The target is threonine synthase from Bacteroidota.

Target sequence: MGHKKVCLECKKAYSIYGRDITEEINLTCPQCGAKGILMPYRFRPPKKDDLKNWNLTMYLIENGFFYQHIYENHQYVNYPSNMDEAKIFVAKFRSQAFKIKD

Starting nanobody, numbered sequentially along the chain: QVQLQESGGGLVQPGSSLRLSCAASGFNLEEDFMHWVRQAPGKGPEWVSIIFGGDDMKNYATSVKGRFSISRDNPSKTLYLQMNSLRPEDSAVYYCARQDGPLRSIEYFLRNLEYRGQGTQVTVSS

Structure prediction before any mutation:
Amino acid sequence: MGHKKVCLECKKAYSIYGRDITEEINLTCPQCGAKGILMPYRFRPPKKDDLKNWNLTMYLIENGFFYQHIYENHQYVNYPSNMDEAKIFVAKFRSQAFKIKD
Amino acid sequence: QVQLQESGGGLVQPGSSLRLSCAASGFNLEEDFMHWVRQAPGKGPEWVSIIFGGDDMKNYATSVKGRFSISRDNPSKTLYLQMNSLRPEDSAVYYCARQDGPLRSIEYFLRNLEYRGQGTQVTVSS
């Protein structure tokens, strides 16, 4: 349904509305007030009750993988679908991760 | 692998219009955030406009709102900036920029920006 912002505190995704688009895009979490992160269009959040896939999503985000494109041999690499794959993925592509704490 | 080529700038009088183009290669233009940024000599980068991938939401810096229009043509992988009612303070090198990852703020984006093209010079002279 369009772009999502993610609140790392609440582990929830929220839609971005046209009125949130200004010189300073409104990324405020409507639940807790923390600043969220605007995700790429290709990001599709897990359902609210899907704890397994939310754990996977949070693991990736916390390691700097925000569903940006990841490359190997000049080709896009698919994101992992489970935690075992995710651990391998994070270790292999660490140089392409975004920094969280800056 | 990601390359951007800006064009369409020039020397014009105040009140004129120009249309800038940005030819993209190495990525799918329609899925990413795309920005226009400008930089005058001796100054830091100034954000101009954004267009969202997928849903085509757009926004503009206050200084250009109502005069500039961002758009894209996905089949030709080209981003555009239509600039109307140009003023001397619009004079700058204009760059397009891709944002593949998350957006935390426009300030954060500008601080981490790396230009991928040579830019195109716009000079508005009275």

All structures and all changes in binding described here are computed predictions, and none has been checked by measurement.

Round 1 tests D100E in the binder's CDR3, and predicted affinity is essentially unchanged. Asp100 forms a salt bridge with target Arg42, lies against Gln68 and His69, and hydrogen-bonds to both the side chain and backbone of His69. The longer glutamate trades all of this for contact with target Phe98. The contacts do not explain why this costs so little, although the retained negative charge may help. The starting design remains the parent sequence.

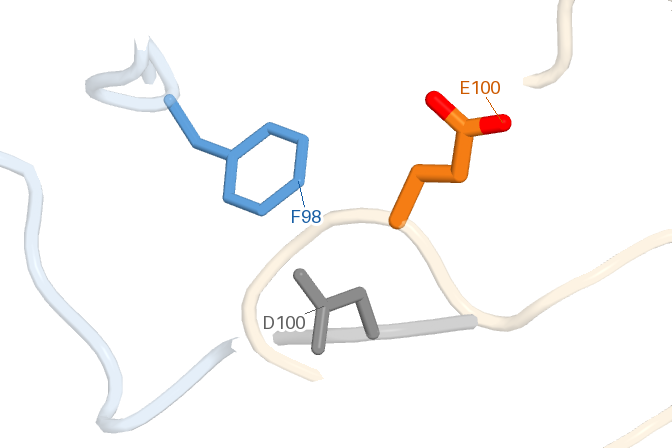
D100E beside target Phe98, with the old binder overlaid on the new pose; the old side chain is gray, the new one orange and target residues blue. Throughout, dashed lines are the polar contacts of just the one model drawn; the text counts only contacts that most of the models share.

Round 2 makes the replacement D100Q, and predicted affinity falls. Like glutamate, glutamine leaves target Arg42, Gln68 and His69 for Phe98. Since these side chains are similar in size and reach the same partner, the comparison suggests that negative charge is useful near the basic Arg42. The binder keeps Asp100.

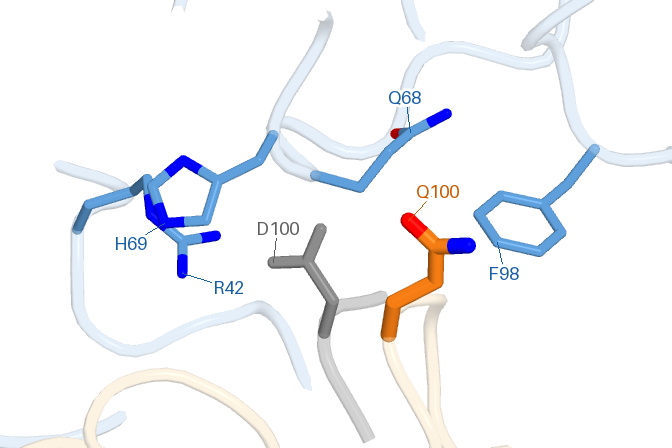
D100Q with target Arg42, Gln68, His69 and Phe98.

In round 3, F52M/Y108N leaves the modelled interface about as good as before. In CDR2, methionine preserves the contacts of Phe52 with target His3 and Leu38 but not Ile21, so a flexible hydrophobic chain seems an adequate stand-in here. CDR3 position 108 only grazes the target's C-terminal end as either tyrosine or asparagine. Neither replacement is kept.

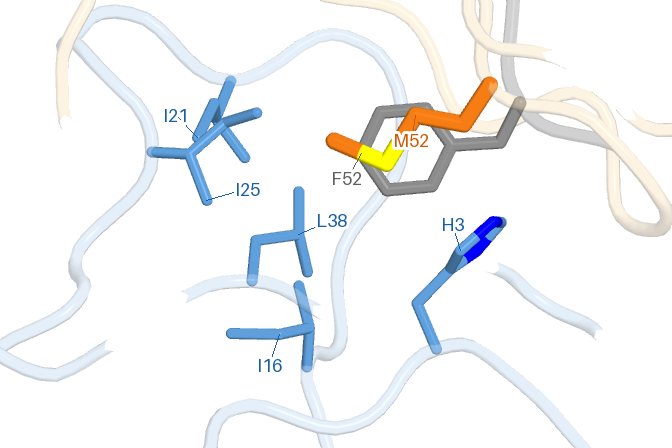
F52M with target His3, Ile16, Ile21, Ile25 and Leu38.

Round 4 introduces R111E in CDR3, with no appreciable change in predicted affinity. Arg111 has no persistent partner, whereas glutamate forms a salt bridge with target Lys101. Meanwhile, binder Phe52, Met57 and Asn59 stop packing against target Ile21, which may cancel the benefit of the ion pair. The parent sequence stays the same.

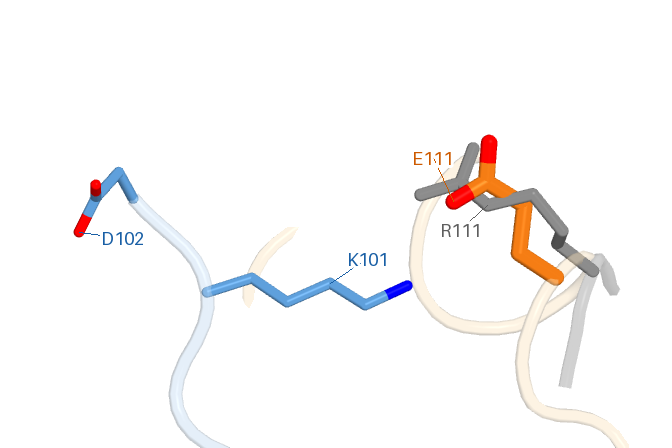
R111E with target Lys101 and Asp102.

Round 5 combines N59I/D100Y, and the modelled interface deteriorates. In CDR2, isoleucine touches target Ile21 and Ile25 but cannot reproduce the hydrogen bonds from Asn59 to the backbone of target Ile21 and Thr22. Tyr100 rests against target Gln68 and Phe98 without the polar interactions of aspartate, and binder Asp32 also loses its salt bridge to target Arg42. Either replacement could be responsible, and both are dropped.

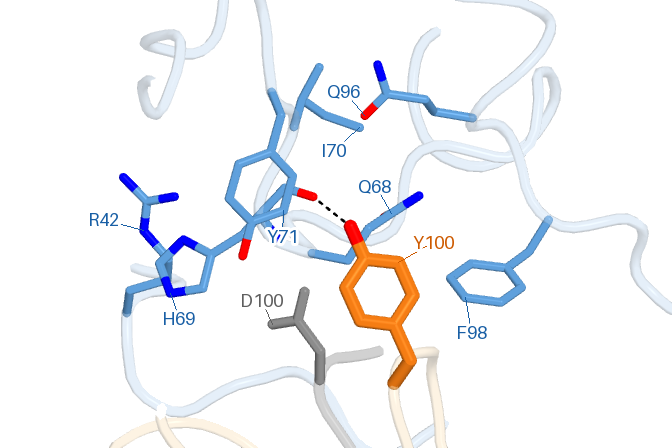
D100Y with target Arg42, Gln68, His69, Ile70, Tyr71, Gln96 and Phe98.

Round 6 tests F33S/Y108K, and predicted affinity rises. In CDR1, Phe33 covers target His3, Leu38, Met39 and Pro40, while the small serine makes no lasting contact. Lys108 settles against target Asp102, a plausible match of opposite charges, and framework Trp47 gains contact with target Thr22. The benefit could come from the lysine or from room freed by removing the ring; the round does not separate them. Both replacements enter the parent sequence.

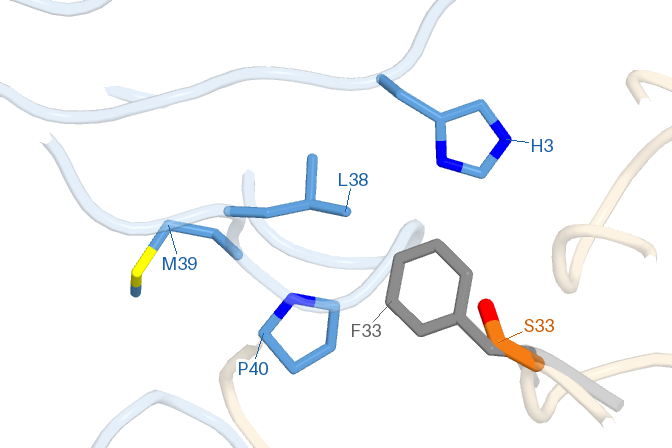
F33S with target His3, Leu38, Met39 and Pro40.

In round 7, M57E in CDR2 is expected to reduce affinity. Met57 only brushes target His3, Ile16 and Gly18, and glutamate finds no stable partner. Binder Gly53 loses its backbone hydrogen bond to target His3, and Trp47 moves from target Thr22 and Glu23 to Ile25. An unpaired charge at the edge of the interface may be unfavorable in this pose. Met57 is retained.

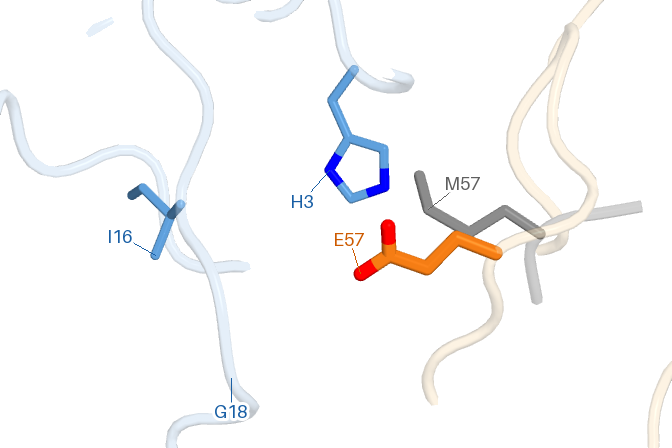
M57E with target His3, Ile16 and Gly18.

Round 8 tries M57E/E114D, and predicted affinity is lower than that of the parent sequence. Glu57 now touches and hydrogen-bonds to target His3, but the hydrogen bonds from binder Gly53 to His3 and from binder Asn59 to target Ile21 disappear. CDR3 position 114 does not engage the target with either acid. Together with round 7, this points to Glu57 as the likelier cause, and neither replacement is adopted.

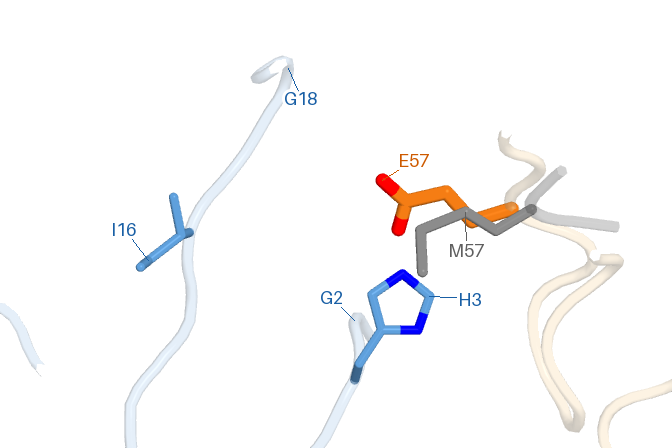
M57E with target Gly2, His3, Ile16 and Gly18.

Round 9 introduces G53P in CDR2, and the modelled interface improves. Glycine offers only a backbone hydrogen bond to target His3, whereas proline sets its ring against His3 and Tyr41. The added nonpolar surface probably suits these aromatic neighbors, and proline may also stiffen the loop in a useful shape. Pro53 is carried forward.

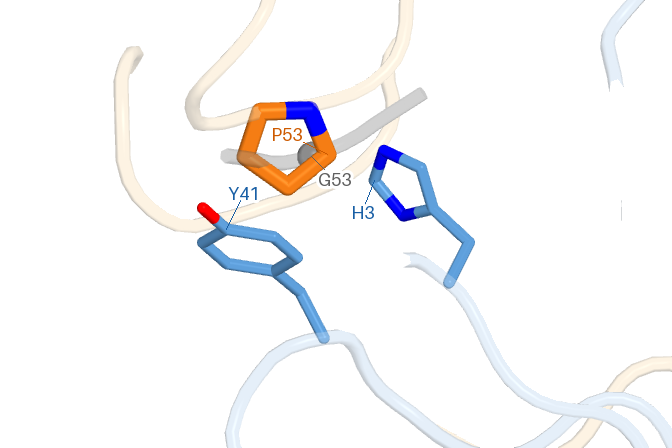
G53P with target His3 and Tyr41.

With P53N in round 10, predicted affinity falls. Asparagine keeps contact with target Tyr41 and recovers the backbone hydrogen bond to His3, but no longer packs against that histidine. As with glycine, the hydrogen bond apparently does not make up for the fit or rigidity of proline, which stays in the parent sequence.

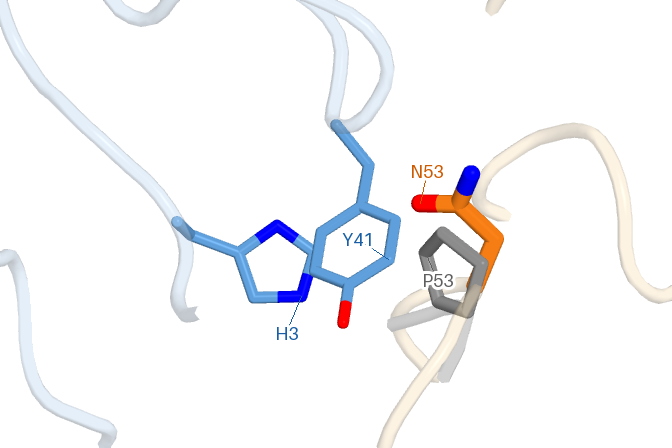
P53N with target His3 and Tyr41.

Round 11 tests S33R/M57E, which is expected to enhance affinity. Where serine had no partner, Arg33 hydrogen-bonds to target His3 and the Met39 backbone and lies along Leu38. The pose shifts, and position 57 exchanges target His3, Tyr17 and Gly18 for Arg19. Binder Phe52 and Asn59 also gather around Arg19, and binder Asp55 gives up its hydrogen bond to His3 to form a salt bridge with that arginine. Framework contacts with target Glu23 are lost.

Glu57 was unfavorable in earlier backgrounds, so its value seems to depend on context, perhaps on having Arg19 within reach. Arg33 is not tested alone, and the gain belongs to the pair. Both join the parent sequence.

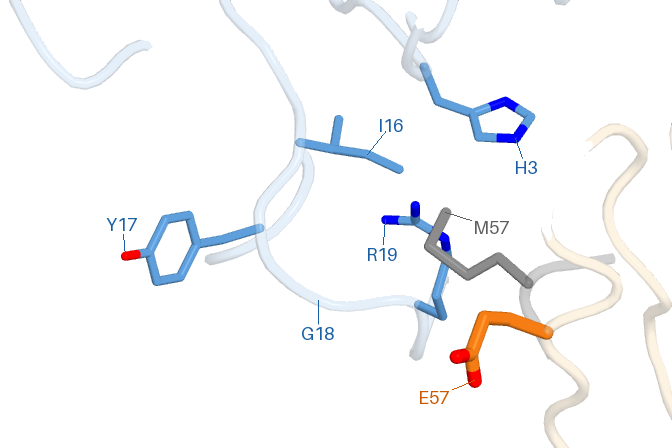
M57E with target His3, Ile16, Tyr17, Gly18 and Arg19.

Round 12 combines P53N/D100Q, and predicted affinity falls sharply. The variant cannot be placed reliably on the target, so its contacts are unknown. It removes both the proline that meets target His3 and Tyr41 and the aspartate that engages Arg42 and His69. Each replacement was already unfavorable alone, and the pair is discarded.

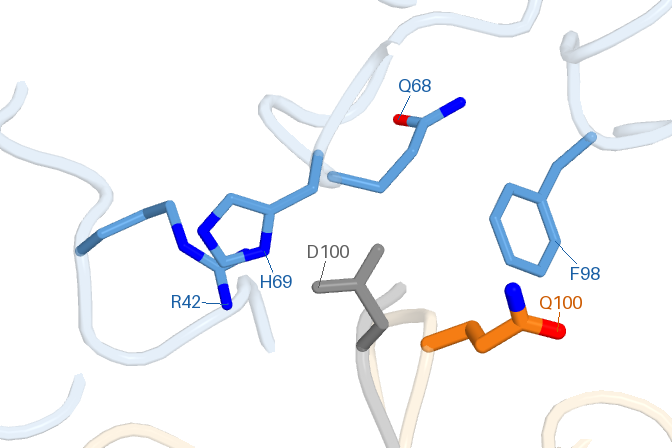
D100Q with target Arg42, Gln68, His69 and Phe98, the variant overlaid on the earlier design's pose.

In round 13, R33S/N59Y gives a much lower predicted affinity. Serine forfeits the interactions of Arg33 with target His3, Leu38 and Met39. Position 59 leaves target Arg19 and Asp20, and the tyrosine instead contacts Gly18 and Ile21, with a hydrogen bond to the Gly18 backbone. Binder Trp47 and Ile50 lose Ile21, possibly displaced by the larger ring. The loss cannot be assigned to one replacement, and the parent sequence stands.

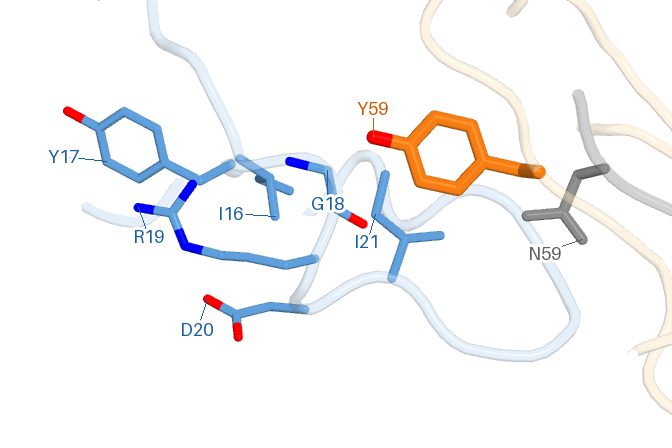
N59Y with target Ile16, Tyr17, Gly18, Arg19, Asp20 and Ile21.

Round 14 makes the adjacent replacements F52P/P53G, and the modelled interface deteriorates markedly. Pro52 reaches neither target His3 nor Arg19, both partners of phenylalanine, and Gly53 merely skims Tyr41. The pose shifts, breaking the links from binder Arg33 to target His3 and from binder Asp55 to target Arg19. New contacts from binder Arg104 to target Lys35 and Asp102 evidently do not compensate, and the variant is set aside.

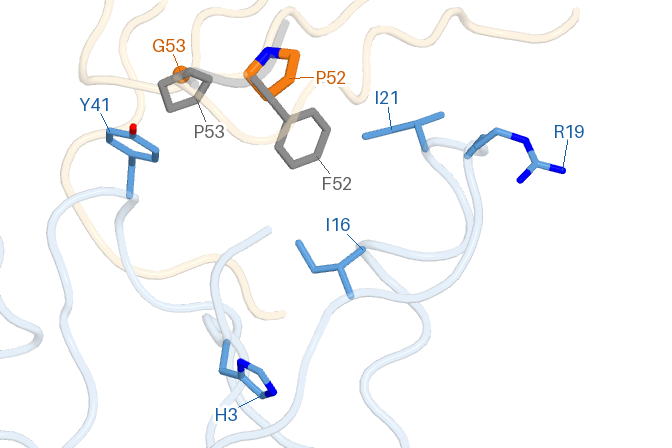
F52P/P53G with target His3, Ile16, Arg19, Ile21 and Tyr41.

Round 15 tests L103Y in CDR3, which is expected to reduce affinity greatly. Leu103 sits against target Ile21 and Leu38 and forms a main-chain hydrogen bond with Leu38. No dependable pose emerges for the tyrosine variant, so a poor fit of the bulkier, more polar ring on this aliphatic patch is only an inference. Leu103 is kept.

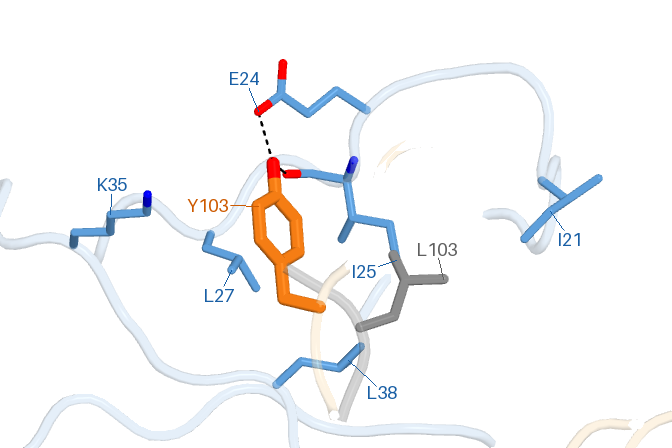
L103Y with target Ile21, Glu24, Ile25, Leu27, Lys35 and Leu38.

After F52Y in round 16, predicted affinity is far lower. Tyrosine keeps contact with target His3 but loses Arg19. Binder Asp55, Glu57 and Asn59 lose that arginine too, including the salt bridge. The added hydroxyl therefore appears to disturb the whole arrangement of CDR2 around Arg19. The parent sequence retains Phe52.

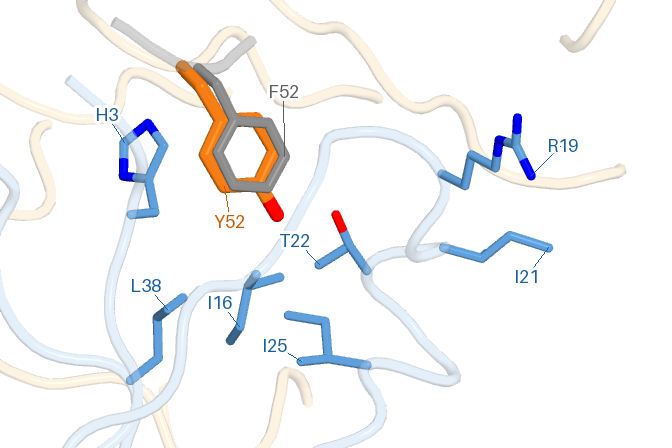
F52Y with target His3, Ile16, Arg19, Ile21, Thr22, Ile25 and Leu38.

Round 17 introduces R33N/R104L, and the modelled interface deteriorates severely. Asn33, much shorter than arginine, makes only glancing contact with target Leu38, Met39 and Tyr41. In CDR3, Leu104 still touches target Ile37 but lacks the hydrogen bond from Arg104 to the target Ile100 backbone. The pose shifts, and binder Trp47 and Ile50 come away from target Ile21. The hydrogen bonds of either arginine may matter, and both arginines are retained.

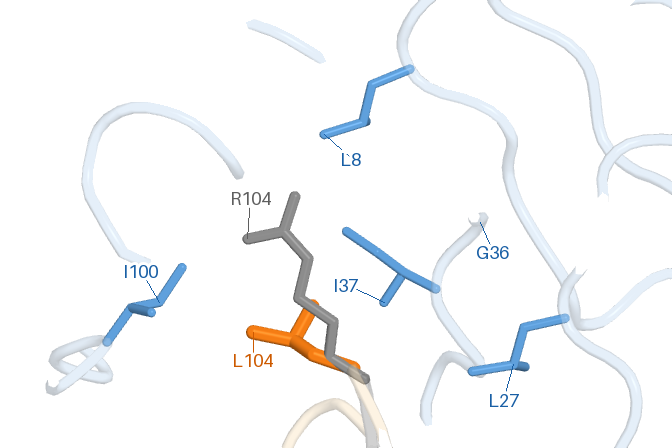
R104L with target Leu8, Leu27, Gly36, Ile37 and Ile100.

Round 18 tries D55F/G101Y, and predicted affinity falls steeply. The variant has no well-defined binding position, so any explanation rests on the parent sequence. Phenylalanine cannot replace the salt bridge from Asp55 to target Arg19. Gly101 in CDR3 lightly touches target Pro40, Gln68 and Phe98, where a tyrosine may not have room. Neither replacement is carried forward.

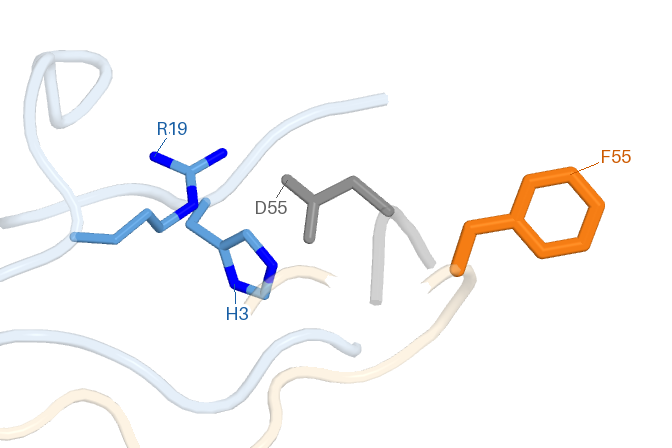
D55F with target His3 and Arg19, the variant overlaid on the earlier design's pose.

In round 19, L103W is expected to reduce affinity substantially. Tryptophan preserves the packing and main-chain hydrogen bond with target Leu38 but contacts Thr22 in place of Ile21. Binder Trp47 also loses Ile21, while binder Phe52 and Asp55 lose target Arg19. Taken with round 15, this suggests that a large aromatic residue at position 103 fits poorly and unsettles its surroundings. The replacement is rejected.

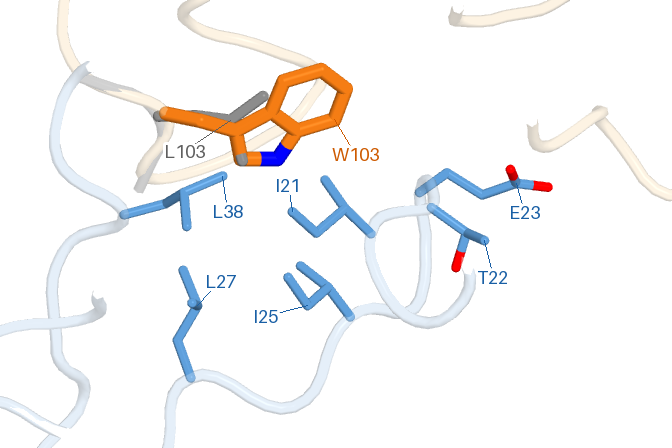
L103W with target Ile21, Thr22, Glu23, Ile25, Leu27 and Leu38.

The best design overall is the parent sequence established in round 11, which carries F33R/G53P/M57E/Y108K relative to the start. Its predicted affinity is far higher than that of the starting nanobody, although the interface is modelled with only moderate confidence.

Final sequence: QVQLQESGGGLVQPGSSLRLSCAASGFNLEEDRMHWVRQAPGKGPEWVSIIFPGDDEKNYATSVKGRFSISRDNPSKTLYLQMNSLRPEDSAVYYCARQDGPLRSIEKFLRNLEYRGQGTQVTVSS

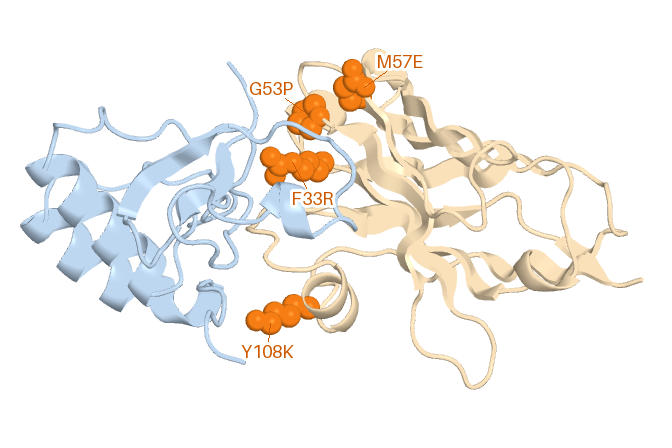
The whole final complex, with the target pale blue, the binder pale orange and side chains that differ from the start shown as orange spheres.

Against this target, the predictions favor a CDR3 with an acidic residue at position 100, where aspartate engages target Arg42 and His69, and a leucine at 103 against target Ile21 and Leu38. Binder Asp32 also pairs with Arg42, and Pro102 meets target Phe66 and Phe98, though neither position is varied. Arg104 and Lys108 reach target Ile100 and Asp102, respectively, while Arg33 in CDR1 supplies a long hydrogen-bond donor for target His3 and Met39; support for these basic residues comes only from paired replacements. In CDR2, the favored arrangement is proline at 53 against target His3 and Tyr41, with phenylalanine at 52 and an acid at 55 holding target Arg19. Glutamate at 57 is favored only alongside Arg33 and Pro53, in the pose that brings it to Arg19.

The predictions disfavor neutral replacements at binder position 100, large aromatics at 103, tyrosine at 52, and glycine or asparagine at 53. More generally, they argue against changes that draw CDR2 away from target Arg19, even when new contacts appear elsewhere.